A tryptophan sits at one end of this site, which runs past a pair of methionines to a helix carrying a histidine and acidic side chains. The target is an RNA polymerase sigma factor 70 region 4 type 2 domain-containing protein from Chloroflexota, possibly just one domain of it.

Target: MVERVRDYFILIGHAWICPDCRQRLLAEPETIIVGHKLSDEERACILVLTDESFGTMMTLATATGITVEDVHMAVDHPRSRLRHLGVYRRR

Starting minibinder: GLRALARRVRGASRAERRQAVYEFVSEFVVNTTDPRAIRRVARFLARLPDGAYFLRYHVLSVRNHARRRQ

Folding the sequences together gives this model.
């Protein structure tokens, strides 16, 4: 069975594993989320994230409104490791 | 510690076991940087049902904590 992973999960997963992209997301969230397929609720959650939101997978799950299982999948997902946020949208 | 986690996961449902591990690892990584303790926890988690999943969760959590403490 093939299941597409939402951009929201990939964005969160990459921000967990990549300190530079995390800092850009926290500093300039509106710039970073352009070009990602996000619902209004997902955008709202991203705009209020802080460094503390990324302290553990449990805190990240609470802050983003997804399960800890989803965070773990997102962080470990190949797509989260392949490209930096907001840089490769046009390619 | 690990004895308390072991008692909590014994006979637990899959969901209860996952919750117990999530809570334990979250508390563990913020309180411990000792490499021997990290390895000991990893060995314990690897032997549980879904051990590969829990081991990976632990490894990723430890890496994140180490990066945040630089």
């Amino acid at each position: 069975m093939v299941e597409r992973v939402r951009d929201y999960f990939i964005l969160i997963g990459h921000a967990w594993i990549c300190p530079d992209c995390r800092q850009r997301l926290l500093a300039e969230p509106e710039t970073i989320i352009v070009g990602h397929k996000l619902s209004d609720e997902e955008r709202a959650c991203i705009l209020v994230l802080t460094d503390e939101s990324f302290g553990t997978m449990m805190t990240l799950a609470t802050a983003t409104g997804i399960t800890v299982e989803d965070v773990h999948m997102a962080v470990d997902h190949p797509r989260s490791r392949l490209r930096h946020l907001g840089v490769y949208r046009r390619r | 510690g690990l004895r308390a986690l072991a008692r909590r996961v014994r006979g637990a449902s899959r969901a209860e076991r996952r919750q117990a591990v999530y809570e334990f690892v979250s508390e563990f990584v913020v309180n411990t940087t000792d490499p021997r303790a990290i390895r000991r926890v990893a060995r314990f988690l690897a032997r549980l049902p879904d051990g590969a999943y829990f081991l990976r969760y632990h490894v990723l959590s430890v890496r994140n904590h180490a990066r945040r403490r630089q």

The 70-residue binder meets the site with helices 2 and 4. However plausible they look, all the structures and binding effects here are computed rather than measured. Each mutant is made from and compared with the baseline, the best design so far.

Y22I replaces a helix 2 tyrosine that lies against target Met58, Val68 and Glu69 and hydrogen-bonds to that glutamate. The edit is predicted to impair binding. The mutant has no reliable pose, but the shorter, branched isoleucine probably cannot cover the same patch.

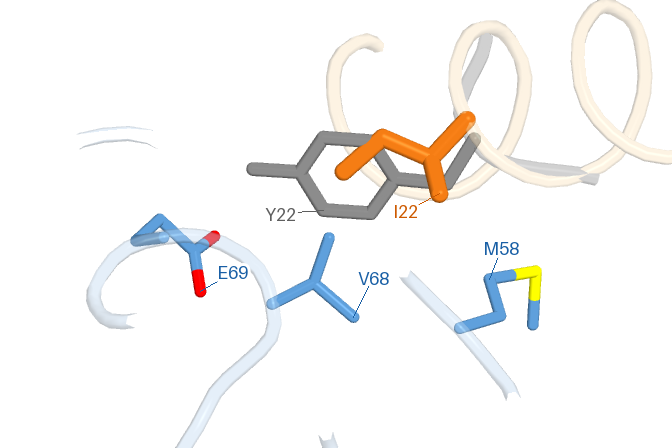
Y22I overlaid on the baseline pose, with the old side chain gray, the new one orange and target Met58, Val68 and Glu69 blue. In every panel, a dashed line is a polar contact in that particular model; only those that persist from model to model count as bonds in the text.

Y22F/S26T removes that tyrosine's hydroxyl and adds a methyl to binder Ser26, which rests on target Thr56 and Met58. The pair ranks worse, and its placement is uncertain. Phenylalanine cannot make the hydrogen bond to the glutamate, though crowding by threonine could equally be responsible.

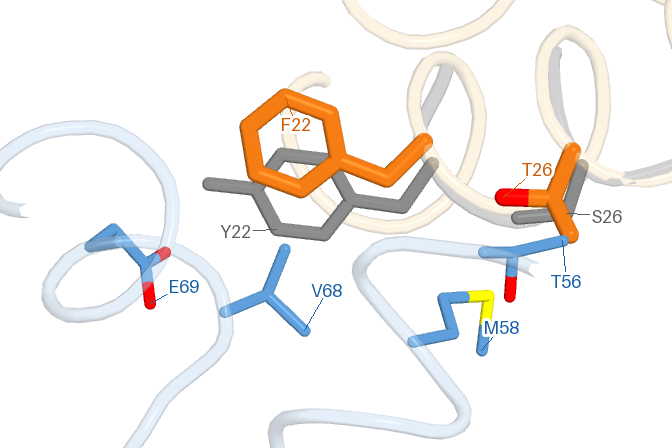
Y22F/S26T overlaid on the baseline pose, near target Thr56, Met58, Val68 and Glu69.

N64H changes a helix 4 asparagine that touches target Trp16 and hydrogen-bonds to target Arg22 and the Phe54 backbone. The result is a large predicted gain and a new baseline. Histidine keeps the tryptophan contact and the backbone bond, and trades the arginine for a bond to the Trp16 backbone. Its ring, with two nitrogens, may suit bridging these main-chain groups. Binder Arg68 also stops touching target Gly55.

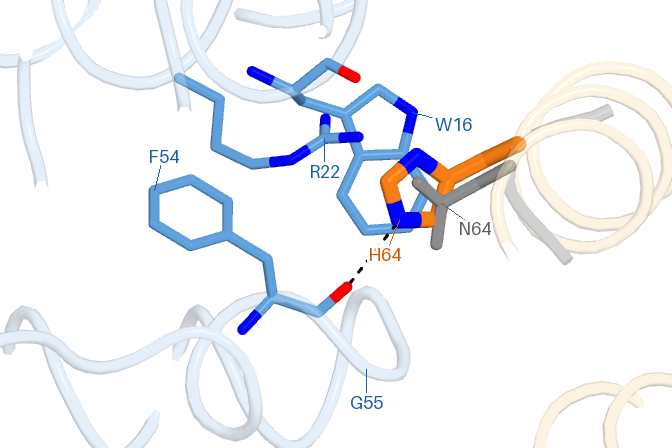
N64H with target Trp16, Arg22, Phe54 and Gly55.

Y57R/H65Y alters helix 4 at Tyr57, which sits against target Met57, Val68 and His72, and at His65, which grazes target Gly55. This mutant ranks far worse. No dependable pose emerges; a charge on that largely nonpolar patch may be costly, but the two edits cannot be separated.

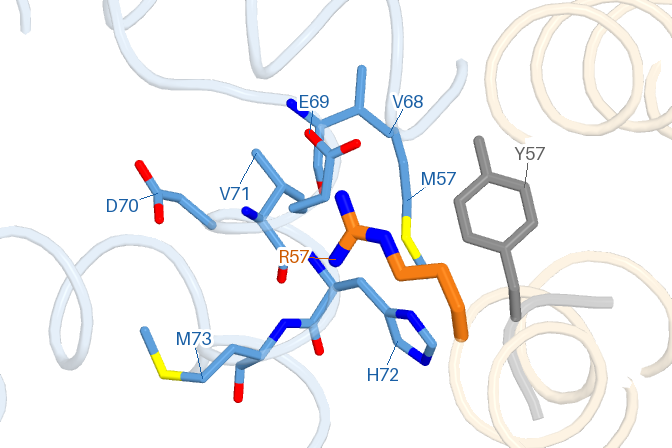
Y57R overlaid on the baseline pose, with target residues including Met57, Val68 and His72.

Y22K/E23Q puts lysine in place of the ring covering target Met58, Val68 and Glu69, and neutralizes binder Glu23, another neighbor of that methionine. The predicted loss is large, with no trustworthy pose. Lysine is presumably a poor substitute for a broad ring, even with a glutamate nearby.

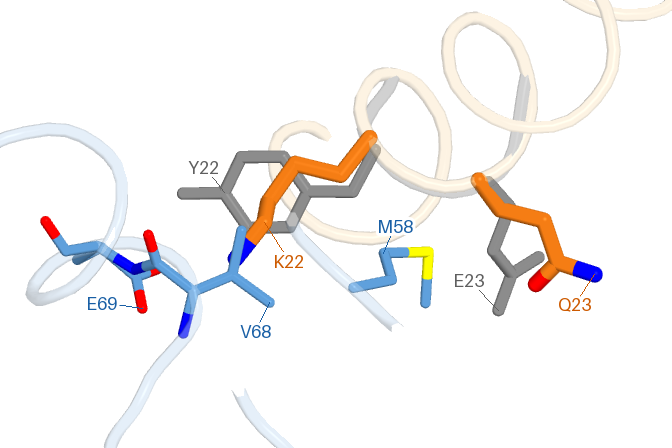
Y22K/E23Q overlaid on the baseline pose, beside target Met58, Val68 and Glu69.

H64Y enlarges the binder ring that bridges the backbones of target Trp16 and Phe54. It is predicted to impair binding severely. Loss of the bridge may matter on this baseline, although the complex is too uncertain to show it.

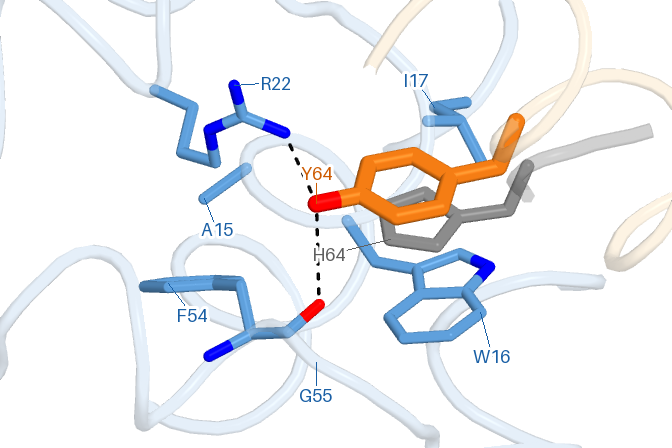
H64Y with target residues including Trp16, Ile17, Arg22 and Phe54.

S26D places a carboxylate where the binder's serine meets target Thr56 and Met58. It ranks better and joins His64 in the baseline. Aspartate retains both contacts and adds hydrogen bonds to the threonine and the methionine's backbone, probably anchoring helix 2 where the target's loop enters a helix. Backbone NH groups at helix starts are often good partners for aspartate. Meanwhile, binder Arg68 loses its bond to the backbone of target Asp51.

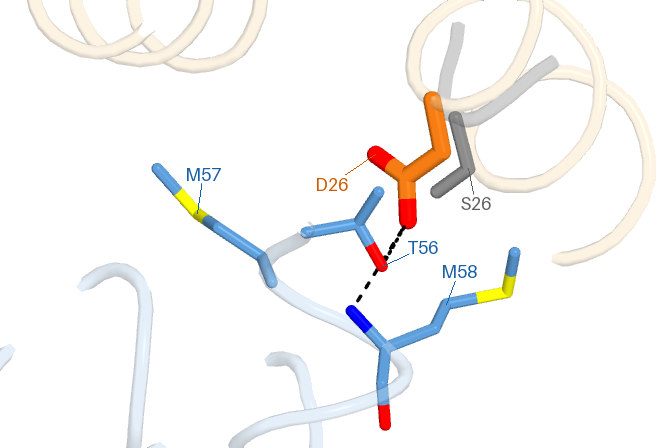
S26D with target Thr56, Met57 and Met58.

H64Y now comes on the Asp26 baseline, again replacing the histidine bonded to target Trp16 and Phe54. Predicted binding is essentially unchanged, and histidine stays. Tyrosine lies against target Trp16 and Arg22 and keeps the Phe54 backbone bond. Perhaps the aspartate anchor makes the swap tolerable, a reminder that an edit's effect depends on its background.

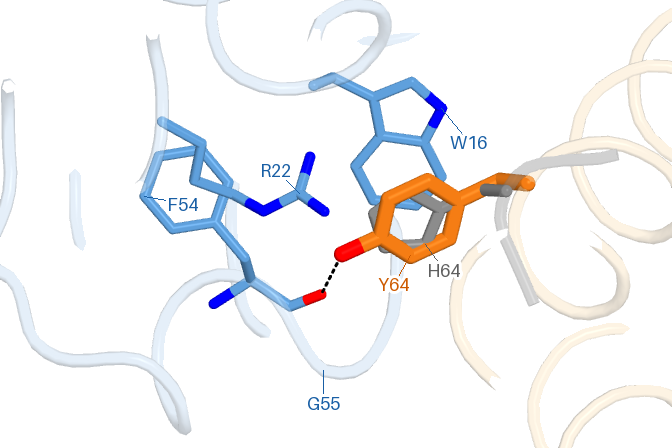
H64Y beside target Trp16, Arg22, Phe54 and Gly55.

F54L/H65Q changes the binder's own Phe54, which has no lasting target contact, and His65, by now hydrogen-bonded to the backbone of target Gly55. Together they are predicted to improve binding, and both carry forward. Leucine stays off the target and glutamine keeps the bond. Elsewhere, binder Tyr53 and Tyr57 gain backbone hydrogen bonds with target His72, replacing Tyr53's earlier bond, while binder Arg18 and Leu60 let go of target Glu69 and Val75, respectively. Helix 4 may be settling differently, but neither edit can be credited alone.

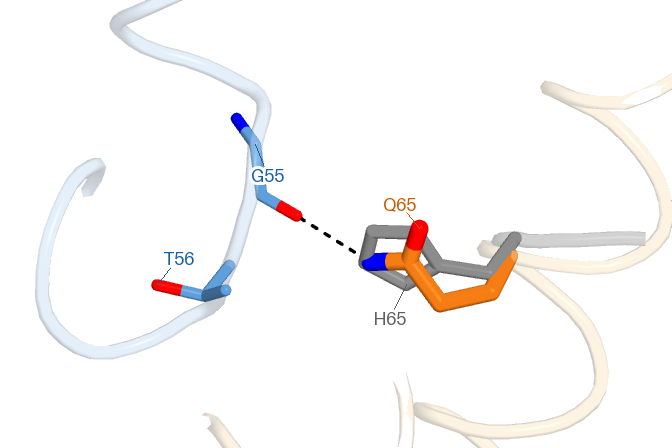
H65Q with target Gly55 and Thr56.

E23K reverses the charge of a binder residue resting on target Met58. The mutant ranks about the same and is not kept. Lysine only brushes the methionine, suggesting that this contact contributes little.

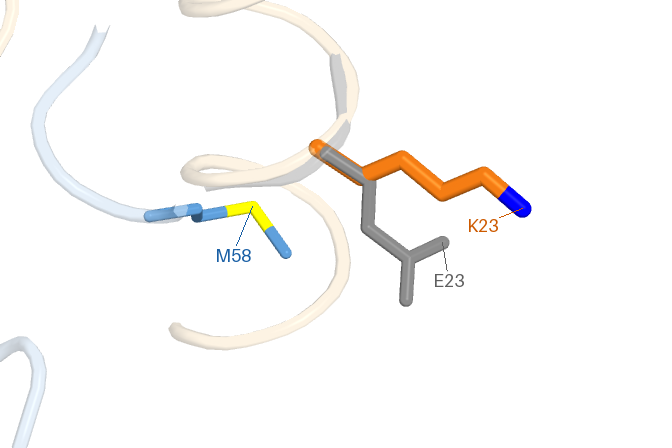
E23K beside target Met58.

A52P puts proline in place of a helix 4 alanine with no persistent target contact. The prediction is neutral, so alanine remains. Proline makes no steady contact either, and may be tolerated because it lies early in the helix.

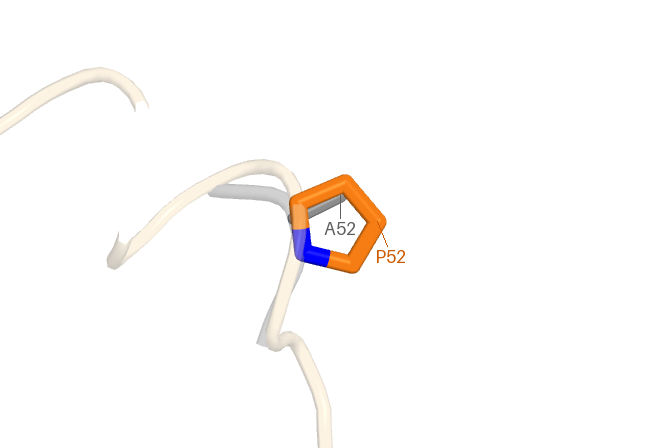
A52P, with no target residue near enough to draw.

Y57R/H58F replaces the binder tyrosine on target Met57, Val68 and His72, along with binder His58, which is off the interface. A large predicted loss follows. Arginine contacts target His72 and forms a salt bridge with Asp76 but leaves the methionine and valine, while binder Tyr53 and Arg56 lose hold of that histidine. The new ion pair apparently cannot repay the disrupted packing, though H58F may contribute.

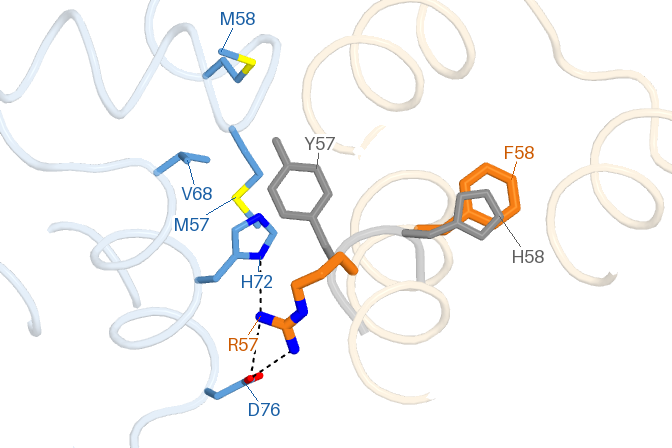
Y57R/H58F with target Met57, Met58, Val68, His72 and Asp76.

E23Q/Y57A neutralizes the glutamate on target Met58 and cuts the same tyrosine back to a methyl. It ranks level with the baseline, which stands. Glutamine keeps its contact, alanine scarcely reaches target Met57 and His72, and binder Tyr22 moves its hydrogen bond from target Glu69 to His72. That shift may compensate. The ring at binder position 57 thus seems dispensable here, so its absence alone probably does not explain the arginine mutants.

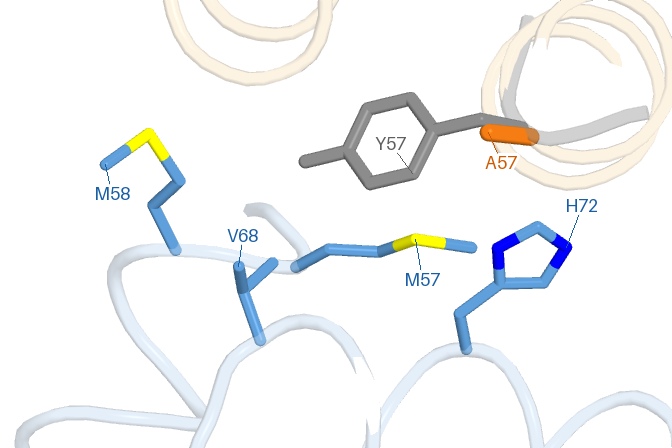
Y57A with target Met57, Met58, Val68 and His72.

V30A/Y53E shortens binder Val30, which skims target Gly55 and Thr56, and swaps the helix 4 tyrosine lying on target His72 for an acid. It ranks far worse. Alanine has no stable contact, glutamate hydrogen-bonds to the histidine without packing against it, and binder Tyr22 loses target Glu69. Lost ring packing and added negative charge near an acidic helix are plausible causes, although V30A is not excluded.

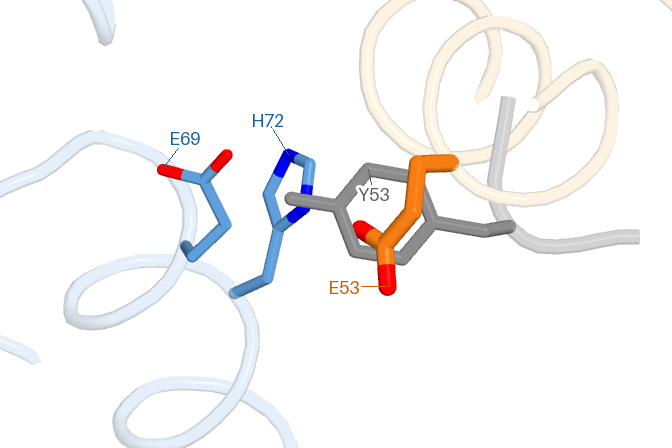
Y53E with target Glu69 and His72.

R67Q changes a helix 4 arginine bonded to the backbone of target Ile17. Predicted binding holds steady, and the edit is not adopted. Glutamine preserves that bond, touches target Pro19 and hydrogen-bonds to target Arg22. The contacts do not explain why these additions bring no benefit.

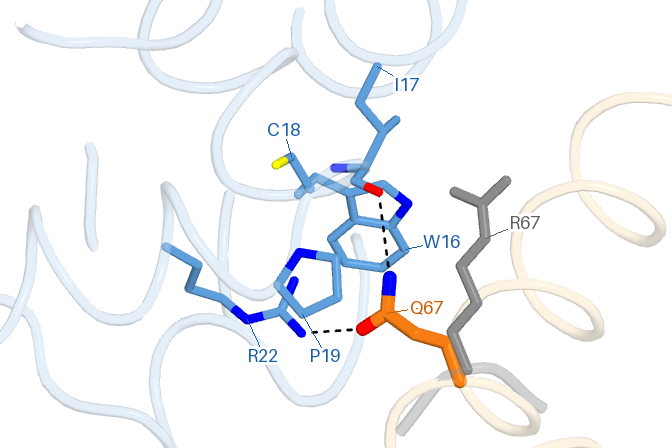
R67Q with target residues including Ile17, Pro19 and Arg22.

Q65N takes one methylene out of the binder glutamine bonded to the backbone of target Gly55. This gives a predicted loss. Asparagine only grazes the glycine, so reach probably matters: histidine and glutamine can both span the gap.

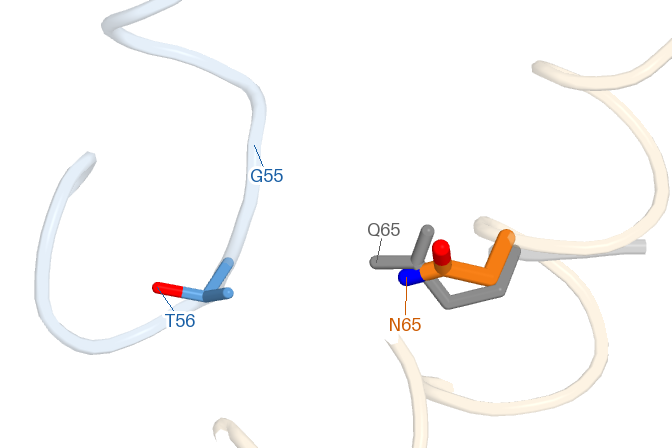
Q65N with target Gly55 and Thr56.

The best design is S26D/F54L/N64H/H65Q, which ranks far better than the start and has a confidently predicted interface.

Final design: GLRALARRVRGASRAERRQAVYEFVDEFVVNTTDPRAIRRVARFLARLPDGAYLLRYHVLSVRHQARRRQ

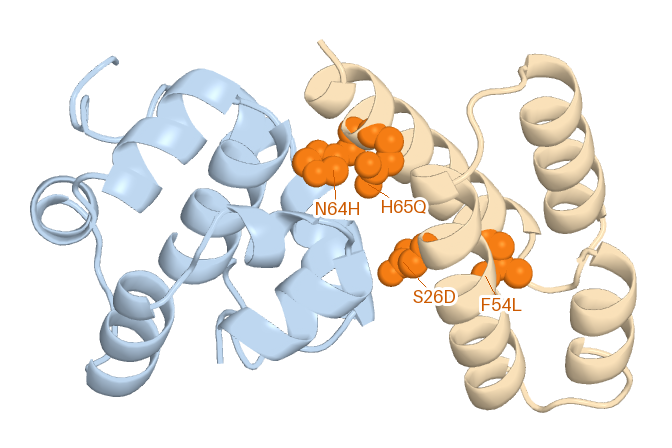
The final complex, with the target pale blue, the binder pale orange and the changed side chains as orange spheres.

The predictions favor a binder whose side chains hydrogen-bond to this target's exposed backbone. That means aspartate at binder position 26 for target Thr56 and Met58, histidine at 64 for target Trp16 and Phe54, and a polar residue with glutamine's reach at 65 for target Gly55. The glutamine's predicted gain comes together with binder Leu54.

They also favor keeping binder Tyr22 over target Met58, Val68 and Glu69, and probably binder Tyr53 against target His72. Binder Arg56 and Arg68 pair with target Asp76 and Asp51, and binder Leu60 covers target Met57, though none of the three is tested by an edit. Binder positions 23, 52 and 67 tolerate the substitutions tried, as does 57 when alanine comes with E23Q. The changes to avoid in the binder are replacing Tyr22 and shortening Gln65, plus, on the evidence of paired edits only, arginine at 57 and glutamate at 53.